Scientist: The target is a DUF2620 family protein from Faecalibaculum rodentium.

Target sequence: MSFVAYQENENAALIEQYGNGQVEVKVMGDLQAAMALKNGEADYYFGSCQTGAGGALSMAIALNGMSKCIPVAMVGKVLDDAEIAQAIAEGKTAFGFVPESAASVIPVIMNELLK

Starting minibinder: SRRRSRRGSARLRIVVGLDAVAAAAYAARNKSREEIFRAVYRMFREVAEEGEEDEEALYRAVYLFFEDLLVVLRRRA

Modelled complex:
Amino acid sequence: MSFVAYQENENAALIEQYGNGQVEVKVMGDLQAAMALKNGEADYYFGSCQTGAGGALSMAIALNGMSKCIPVAMVGKVLDDAEIAQAIAEGKTAFGFVPESAASVIPVIMNELLK
Amino acid sequence: SRRRSRRGSARLRIVVGLDAVAAAAYAARNKSREEIFRAVYRMFREVAEEGEEDEEALYRAVYLFFEDLLVVLRRRA
């Protein structure tokens, strides 16, 4: 039964699926999630929204700064695997994307994070 | 005793943010763009004071949130 198919629950399921048993995933309000990232209670933040950057990342940016956050898939612009790997190597910890790209970018991000 | 490799404790703590834009769009559906912008700016101003981030991060966050909110409002009009 999937009468409740919120994108955020689907994002969490993908993260778990590609987490290789090495991740703990929690869904929470974006302000609370951004605070968890800032306070060191979470290592990484994932968010999705219609632009890939606004609702997905605005709280993360406000609390953690622009330098920690990257939209990996926006309307009209999706980072390739090398660009995602570069962002993670540069210390990005908050990732934003449009829902349509969740299934393509989450596996790439998870593969890089679990290296 | 046991194997940490198969069912060990989680190593990465990942949070998935529930985006507030849909709820904000619902609350804002009968308000002018100016009213919406002021409310969004005030919200983020309070968040930034707790986060201690600079003005650039504040304005970027407000702009990005507001842009997304307008997309959602347009789809519901």
């Amino acid at each position: 039964m999937s009468f409740v198919a919120y994108q955020e629950n689907e994002n969490a399921a993908l993260i778990e699926q590609y987490g290789n048993g090495q991740v703990e995933v929690k869904v929470m309000g974006d302000l609370q999630a951004a605070m968890a990232l800032k306070n060191g209670e979470a290592d990484y933040y994932f968010g999705s929204c219609q632009t890939g950057a606004g609702g997905a990342l605005s709280m993360a940016i406000a609390l953690n700064g622009m330098s920690k956050c990257i939209p990996v898939a926006m309307v009209g612009k999706v980072l390739d695997d090398a660009e995602i790997a570069q962002a993670i190597a540069e210390g990005k910890t908050a990732f934003g994307f449009v829902p349509e790209s969740a299934a393509s970018v989450i596996p790439v991000i998870m593969n890089e994070l679990l290296k | 005793s046991r194997r940490r490799s198969r069912r060990g404790s989680a190593r990465l703590r990942i949070v998935v943010g529930l985006d507030a834009v849909a709820a904000a769009a619902y609350a804002a559906r009968n308000k002018s763009r100016e009213e919406i912008f002021r409310a969004v700016y005030r919200m983020f101003r309070e968040v930034a004071e707790e986060g201690e981030e600079d003005e650039e991060a504040l304005y970027r966050a407000v702009y990005l949130f507001f842009e997304d909110l307008l997309v959602v409002l347009r789809r519901r009009a």

Colleague: The structures and binding effects are all computed predictions, so experiments might show something different.

Scientist: How does R11F+V47N+D68E in the binder compare with the starting reference?

Colleague: It is predicted to weaken binding and is dropped. In helix 3, Glu68 adds hydrogen bonds to target Gln50 and Thr51. However, Asn47 in helix 2 loses valine's contact with target Leu63, while loop residue 11 shifts from target Gln22 to Glu24. Placing a polar amide against target Leu31 and Met59 may be costly, though the changes aren't separated.

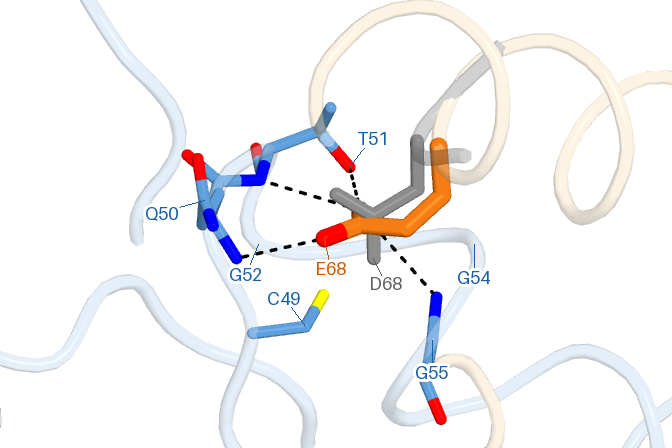
D68E near target Gln50, Thr51 and Gly55, with the old side chain gray, the new one orange and target residues blue. These views use one predicted model apiece and draw its polar contacts as dashes; the text counts only contacts that most of the models share.

Scientist: What about R13N+G17K+M43V?

Colleague: That variant scores far below the reference. On the binder's strand, Asn13 keeps the backbone pairing but loses arginine's salt bridge to target Asp43 and hydrogen bonds to Gly40 and Glu41. Lys17 puts a long, charged side chain against target Asp30, Tyr45 and Gly47, where glycine had none. Either could hurt. Val43 still touches target Met59.

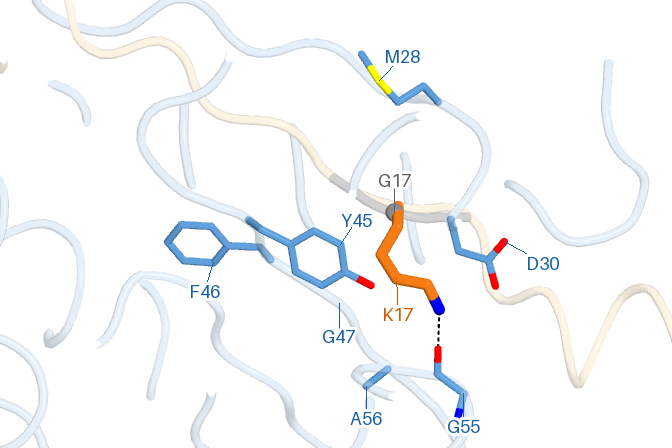
G17K beside target Asp30, Tyr45 and Gly55.

Scientist: And G17R+F44L+V72T?

Colleague: It is predicted to be damaging. Arg17 gains a salt bridge to target Asp30, but that doesn't carry the combination. In helix 2, Phe44 lay against target Ser58, Met59 and Ala62, whereas the smaller leucine keeps only Met59, possibly leaving that patch poorly covered. Binder position 72 just grazes target Gln50 either way.

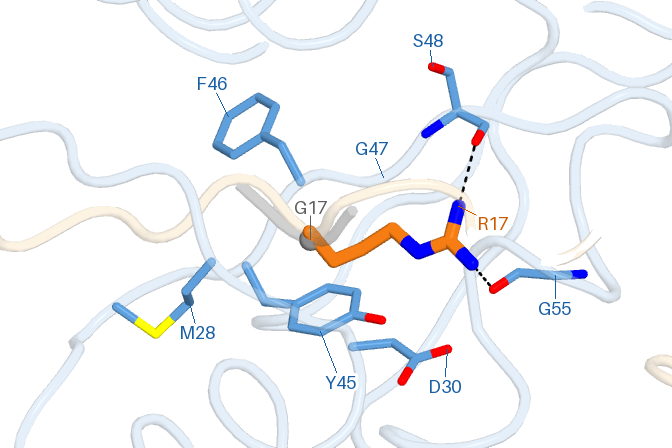
G17R among target Asp30, Tyr45, Ser48 and Gly55.

Scientist: What does D19N+R75K do?

Colleague: It is predicted to strengthen binding and becomes the reference. The binder's loop residue Asp19 sat near target Glu8, another negative charge. Asparagine is similar in size but neutral, and it adds a hydrogen bond to the backbone of target Ser48. That is the likelier source of the gain, since Lys75 simply preserves arginine's hydrogen bond to target Gln50.

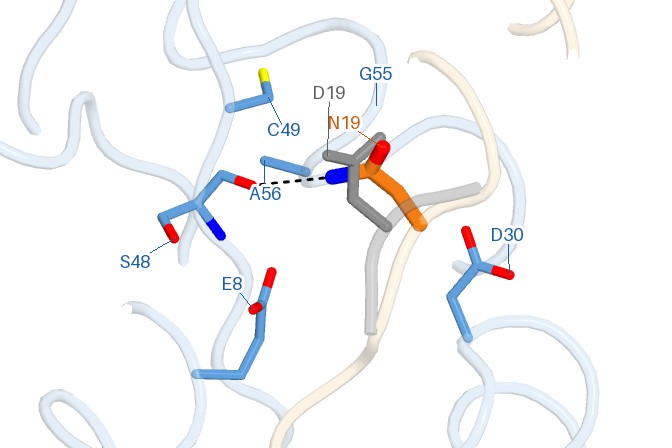
D19N near target Glu8, Ser48 and Gly55.

Scientist: How does L12P+E53Q fare?

Colleague: It scores above the reference, and both loop changes are kept. Glu53 had no consistent partner there, while Gln53 rests against target Leu63, Asn64 and Gly65, hydrogen bonding to the Gly65 backbone. Pro12, lacking a backbone NH, gives up the bond to target Gln22 but keeps the one to Glu24. It also loses contact with target Leu113. Glutamine's contacts may outweigh those losses, or proline may usefully stiffen the approach to the strand.

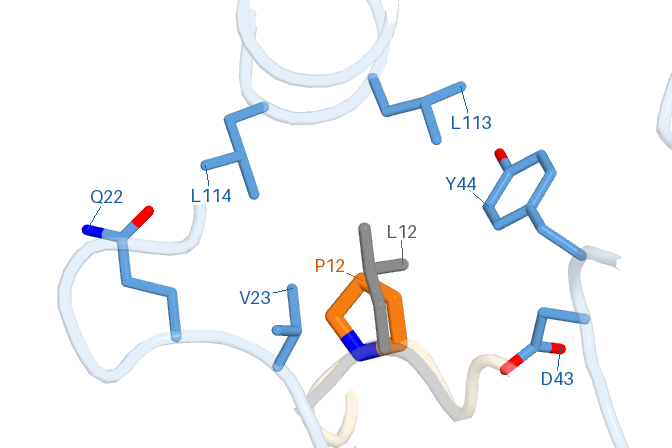
L12P beside target Gln22, Val23, Tyr44 and Leu113.

Scientist: What happens with N19Q+E50Y?

Colleague: Binding is predicted to weaken, so the reference stands. Gln19 touches target Cys49 and Gly55 but loses the hydrogen bond to Ser48, suggesting that one extra methylene misplaces the amide. In helix 2, Tyr50 meets the same target residues as glutamate did, Met35 and Leu63.

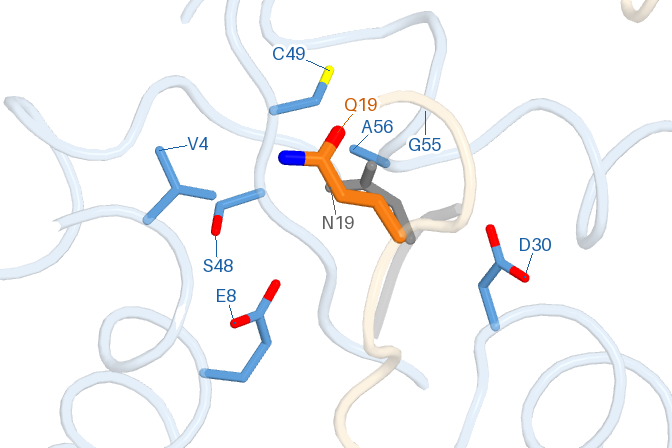
N19Q near target Ser48, Cys49 and Gly55.

Scientist: And G17S+E67S?

Colleague: This variant scores below the reference. Ser17 keeps the backbone pairing with target Phe46, touches Asp30 and hydrogen bonds to Tyr45. In helix 3, Ser67 loses only a glancing contact with target Thr51. The contacts don't explain the decline.

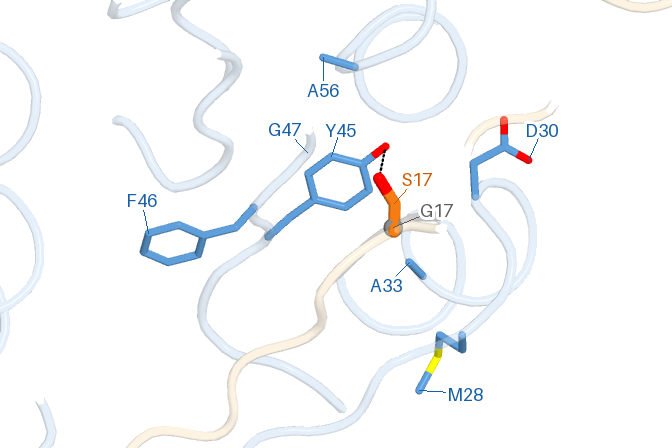
G17S beside target Asp30, Tyr45 and Phe46.

Scientist: Where does F44L+A61L land?

Colleague: Far below the reference. Leu44 only brushes target Ser58 and Met59 and no longer reaches Ala62. Leu61, in helix 3, adds bulk against target Ser58, Ile61 and Ala62, which alanine already touched. Binder Gly51 and Gln53 also lose contacts, so the changes may disturb how the helices sit on the target.

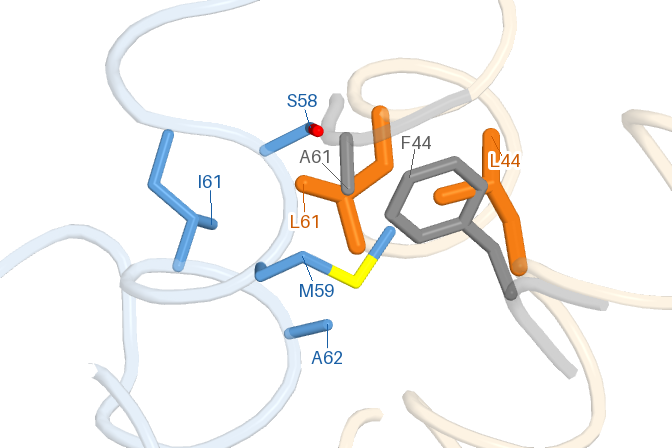
F44L+A61L against target Ser58, Met59, Ile61 and Ala62.

Scientist: What is the prediction for G17W+F44H?

Colleague: It is predicted to be severely damaging. Trp17 makes new contacts, including a hydrogen bond to target Tyr45, but loses the backbone pairing with Phe46. Binder Leu18 and Asn19 also lose their bonds to target Asp30 and Ser48, respectively, as though the large ring displaces the strand's end. The more polar His44 hydrogen bonds to target Ser58 but gives up Ala62.

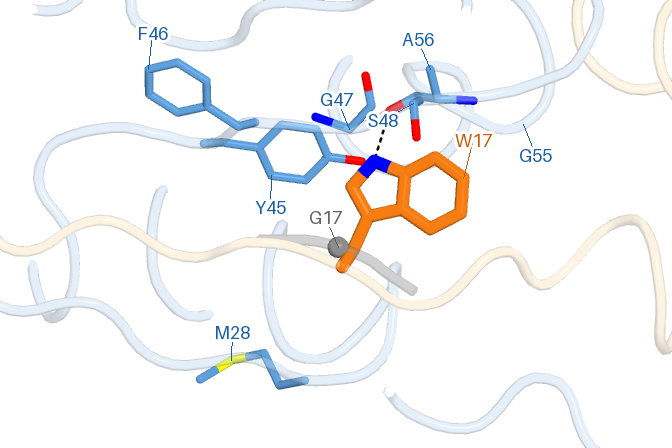
G17W among target Tyr45, Phe46, Gly47 and Ala56.

Scientist: How about R11L+R13T?

Colleague: The pair is predicted to be tolerated, scoring about level, and isn't adopted. The salt bridges to target Glu24 and Asp43 disappear, but Thr13 retains the backbone bonds and touches target Lys26 and Ala42, while Leu11 stays against Gln22 and Val23. Binder Arg7 picks up a salt bridge to target Asp43, which may compensate.

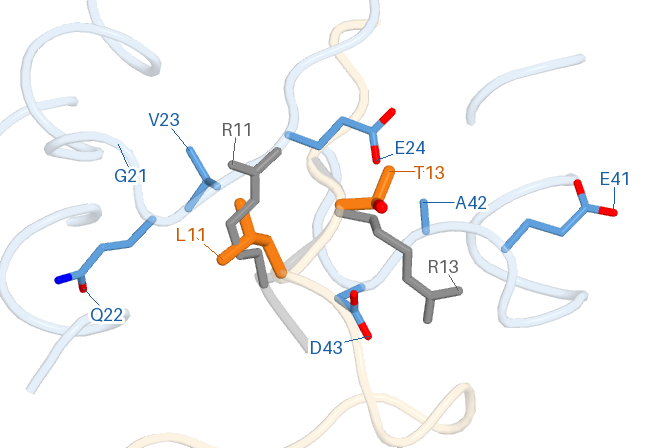
R11L+R13T near target Gln22, Glu24, Ala42 and Asp43.

Scientist: What comes of G17V+A57V?

Colleague: It scores about the same as the reference, which stays. Val17 fits against target Asp30, Tyr45 and Gly47 with the Phe46 pairing intact. In helix 3, Val57 makes fuller contact with target Ile61 and Met66 than alanine did, while binder Met43, Gly51 and Gln53 lose contacts. Gains and losses may cancel, but glycine is apparently not essential at 17.

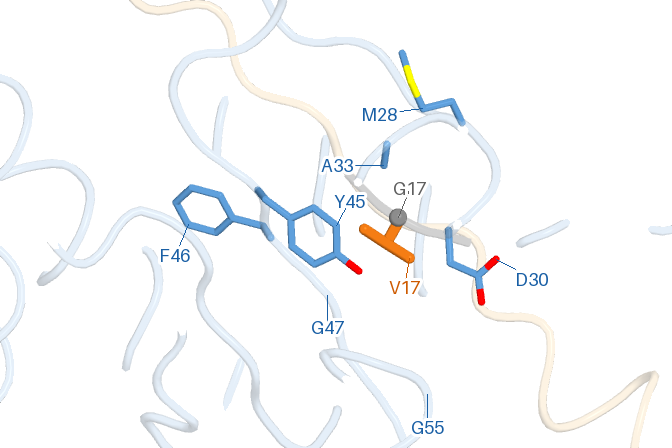
G17V beside target Asp30, Tyr45, Phe46 and Gly47.

Scientist: And R11N+D68L?

Colleague: It is predicted to weaken binding greatly, and the binder can't be placed reliably, so its new contacts are unknown. Arg11 had a salt bridge to target Glu24, and Asp68 hydrogen bonded to the backbone of target Gly55. Since losing Arg11 is tolerated in R11L+R13T, suspicion falls on Leu68, whose side chain cannot hydrogen bond to that target loop.

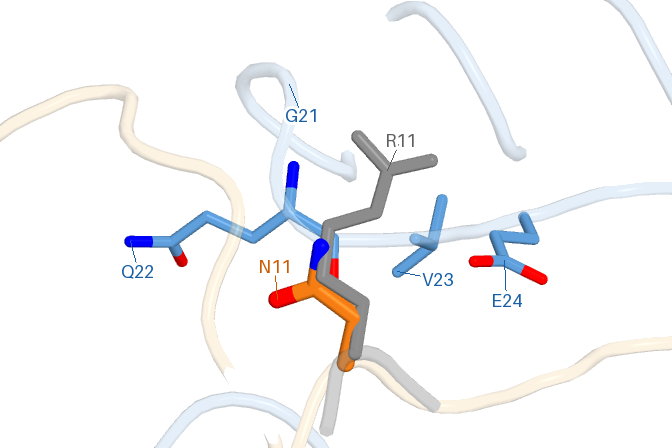
R11N near target Gln22, Val23 and Glu24.

Scientist: What does A61W+F65S give?

Colleague: A variant far below the reference, with no trustworthy bound structure. Ala61 sat against target Ser58, Ile61 and Ala62, and Phe65, a helical turn away, also touched Ser58. Tryptophan may be too large for the first site, while serine removes the aromatic surface at the second. Neither effect is isolated.

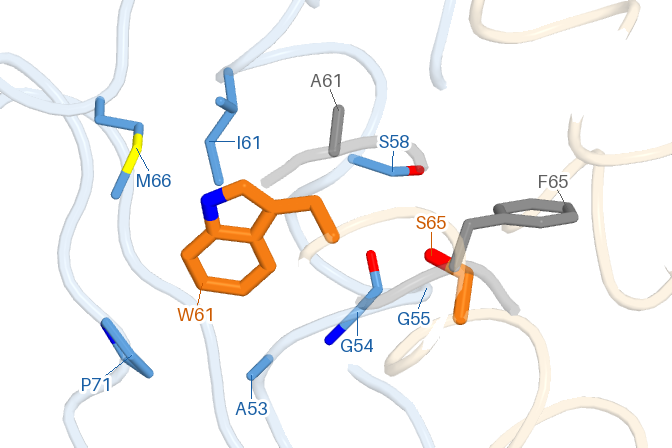
A61W+F65S near target Gly55, Ser58 and Ile61.

Scientist: How does R7S+F65Y+D68E compare?

Colleague: It is predicted to be advantageous and becomes the reference. The longer Glu68 keeps aspartate's bond to target Gly55 and adds hydrogen bonds to the Gln50 and Thr51 backbone and the Thr51 side chain. Tyr65 still lies against target Ser58 and now bonds to it through its own backbone. Binder position 7 has no lasting contact before or after. Glutamate plausibly helps, although it makes the same bonds in the lower-scoring R11F+V47N+D68E, where its companions may mask a benefit.

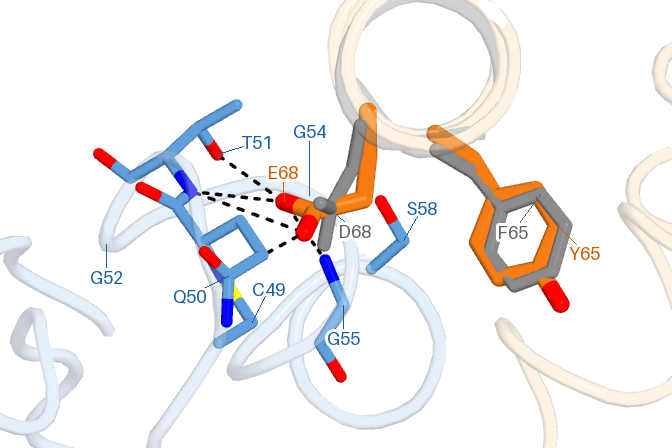
F65Y+D68E beside target Gln50, Thr51, Gly55 and Ser58.

Scientist: What about R11L+R13V+L18I?

Colleague: Predicted binding is essentially unchanged, and the changes aren't kept. Both arginine salt bridges go, but Leu11 lies along target Gln22 to Glu24, and Val13 meets Glu24, Lys26 and Ala42. Ile18 adds contact with target Val27 and Met28. Valine and isoleucine suit strands, and both preserve the backbone pairing, which may matter more here than charge.

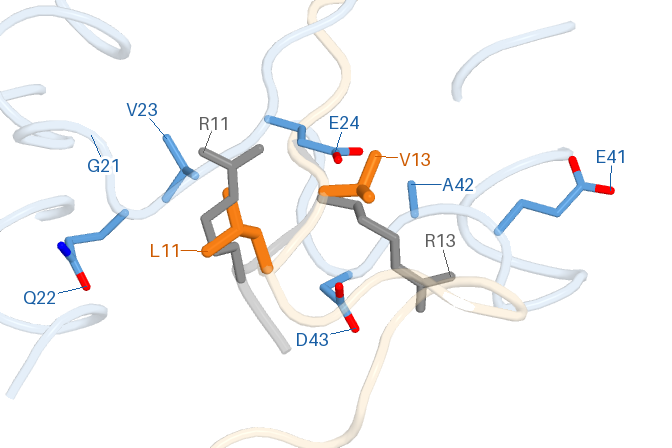
R11L+R13V near target Gln22, Glu24, Ala42 and Asp43.

Scientist: And I14W+V16K+G17L?

Colleague: That is predicted to be highly damaging, and no dependable binding arrangement emerges. Ile14 was tucked among target Ile15, Val23, Tyr44, Phe46 and Met110, and Val16 against Glu8, Ala12 and Val27. Like Gly17, both paired with the target's backbone. Adding bulk and charge to this largely nonpolar stretch probably prevents the strand from fitting.

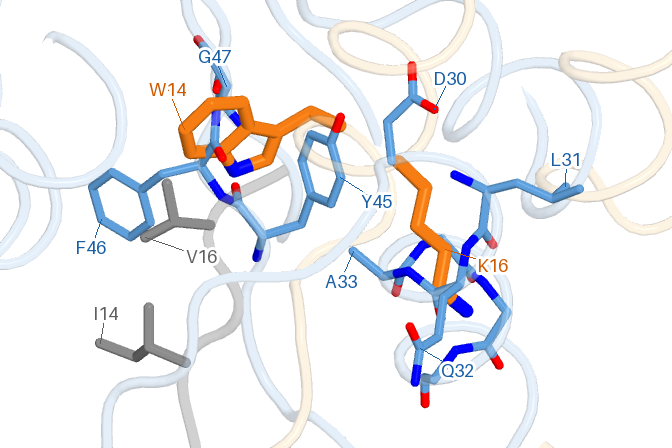
I14W+V16K, with the variant overlaid on the reference's pose, shown with target Leu31, Ala33, Tyr45 and Phe46.

Scientist: Which design is best overall?

Colleague: The one carrying R7S+L12P+D19N+E53Q+F65Y+D68E+R75K. It scores far above the start, and its interface is predicted with confidence.

Final sequence: SRRRSRSGSARPRIVVGLNAVAAAAYAARNKSREEIFRAVYRMFREVAEEGEQDEEALYRAVYLYFEELLVVLRKRA

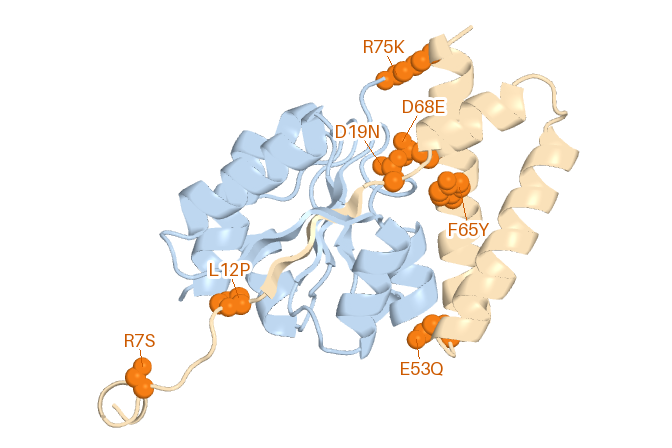
The final complex, with the target pale blue, the binder pale orange and side chains that differ from the start as orange spheres.

Scientist: So what does this target want from a binder?

Colleague: The predictions favor a strand, binder residues 13 to 18, that pairs with target Glu24 to Asp30 on one side and Asp43 to Phe46 on the other. Keep its aliphatic Ile14, Val15 and Val16, with leucine or isoleucine at 18. Positions 11 and 13 can do without arginine. Glycine is the safest choice at 17: valine is tolerated in one combination, but every other replacement tried appears in a lower-scoring variant.

Against the target's Ser58 to Leu63 helix, they favor a large aromatic Phe44, a nonpolar Val47, a small Ala61 and an aromatic ring at 65. Where the target offers backbone hydrogen bonds, they favor polar side chains of suitable reach: Asn19 for target Ser48, Gln53 for Gly65, and Glu68 for the Gln50 to Gly55 loop.

They argue against a negative charge near target Glu8, bulky replacements at binder positions 14, 17 and 61, lysine at 16, and leucine at 44 or 68. Because every variant combines changes, these single-position preferences remain inferences.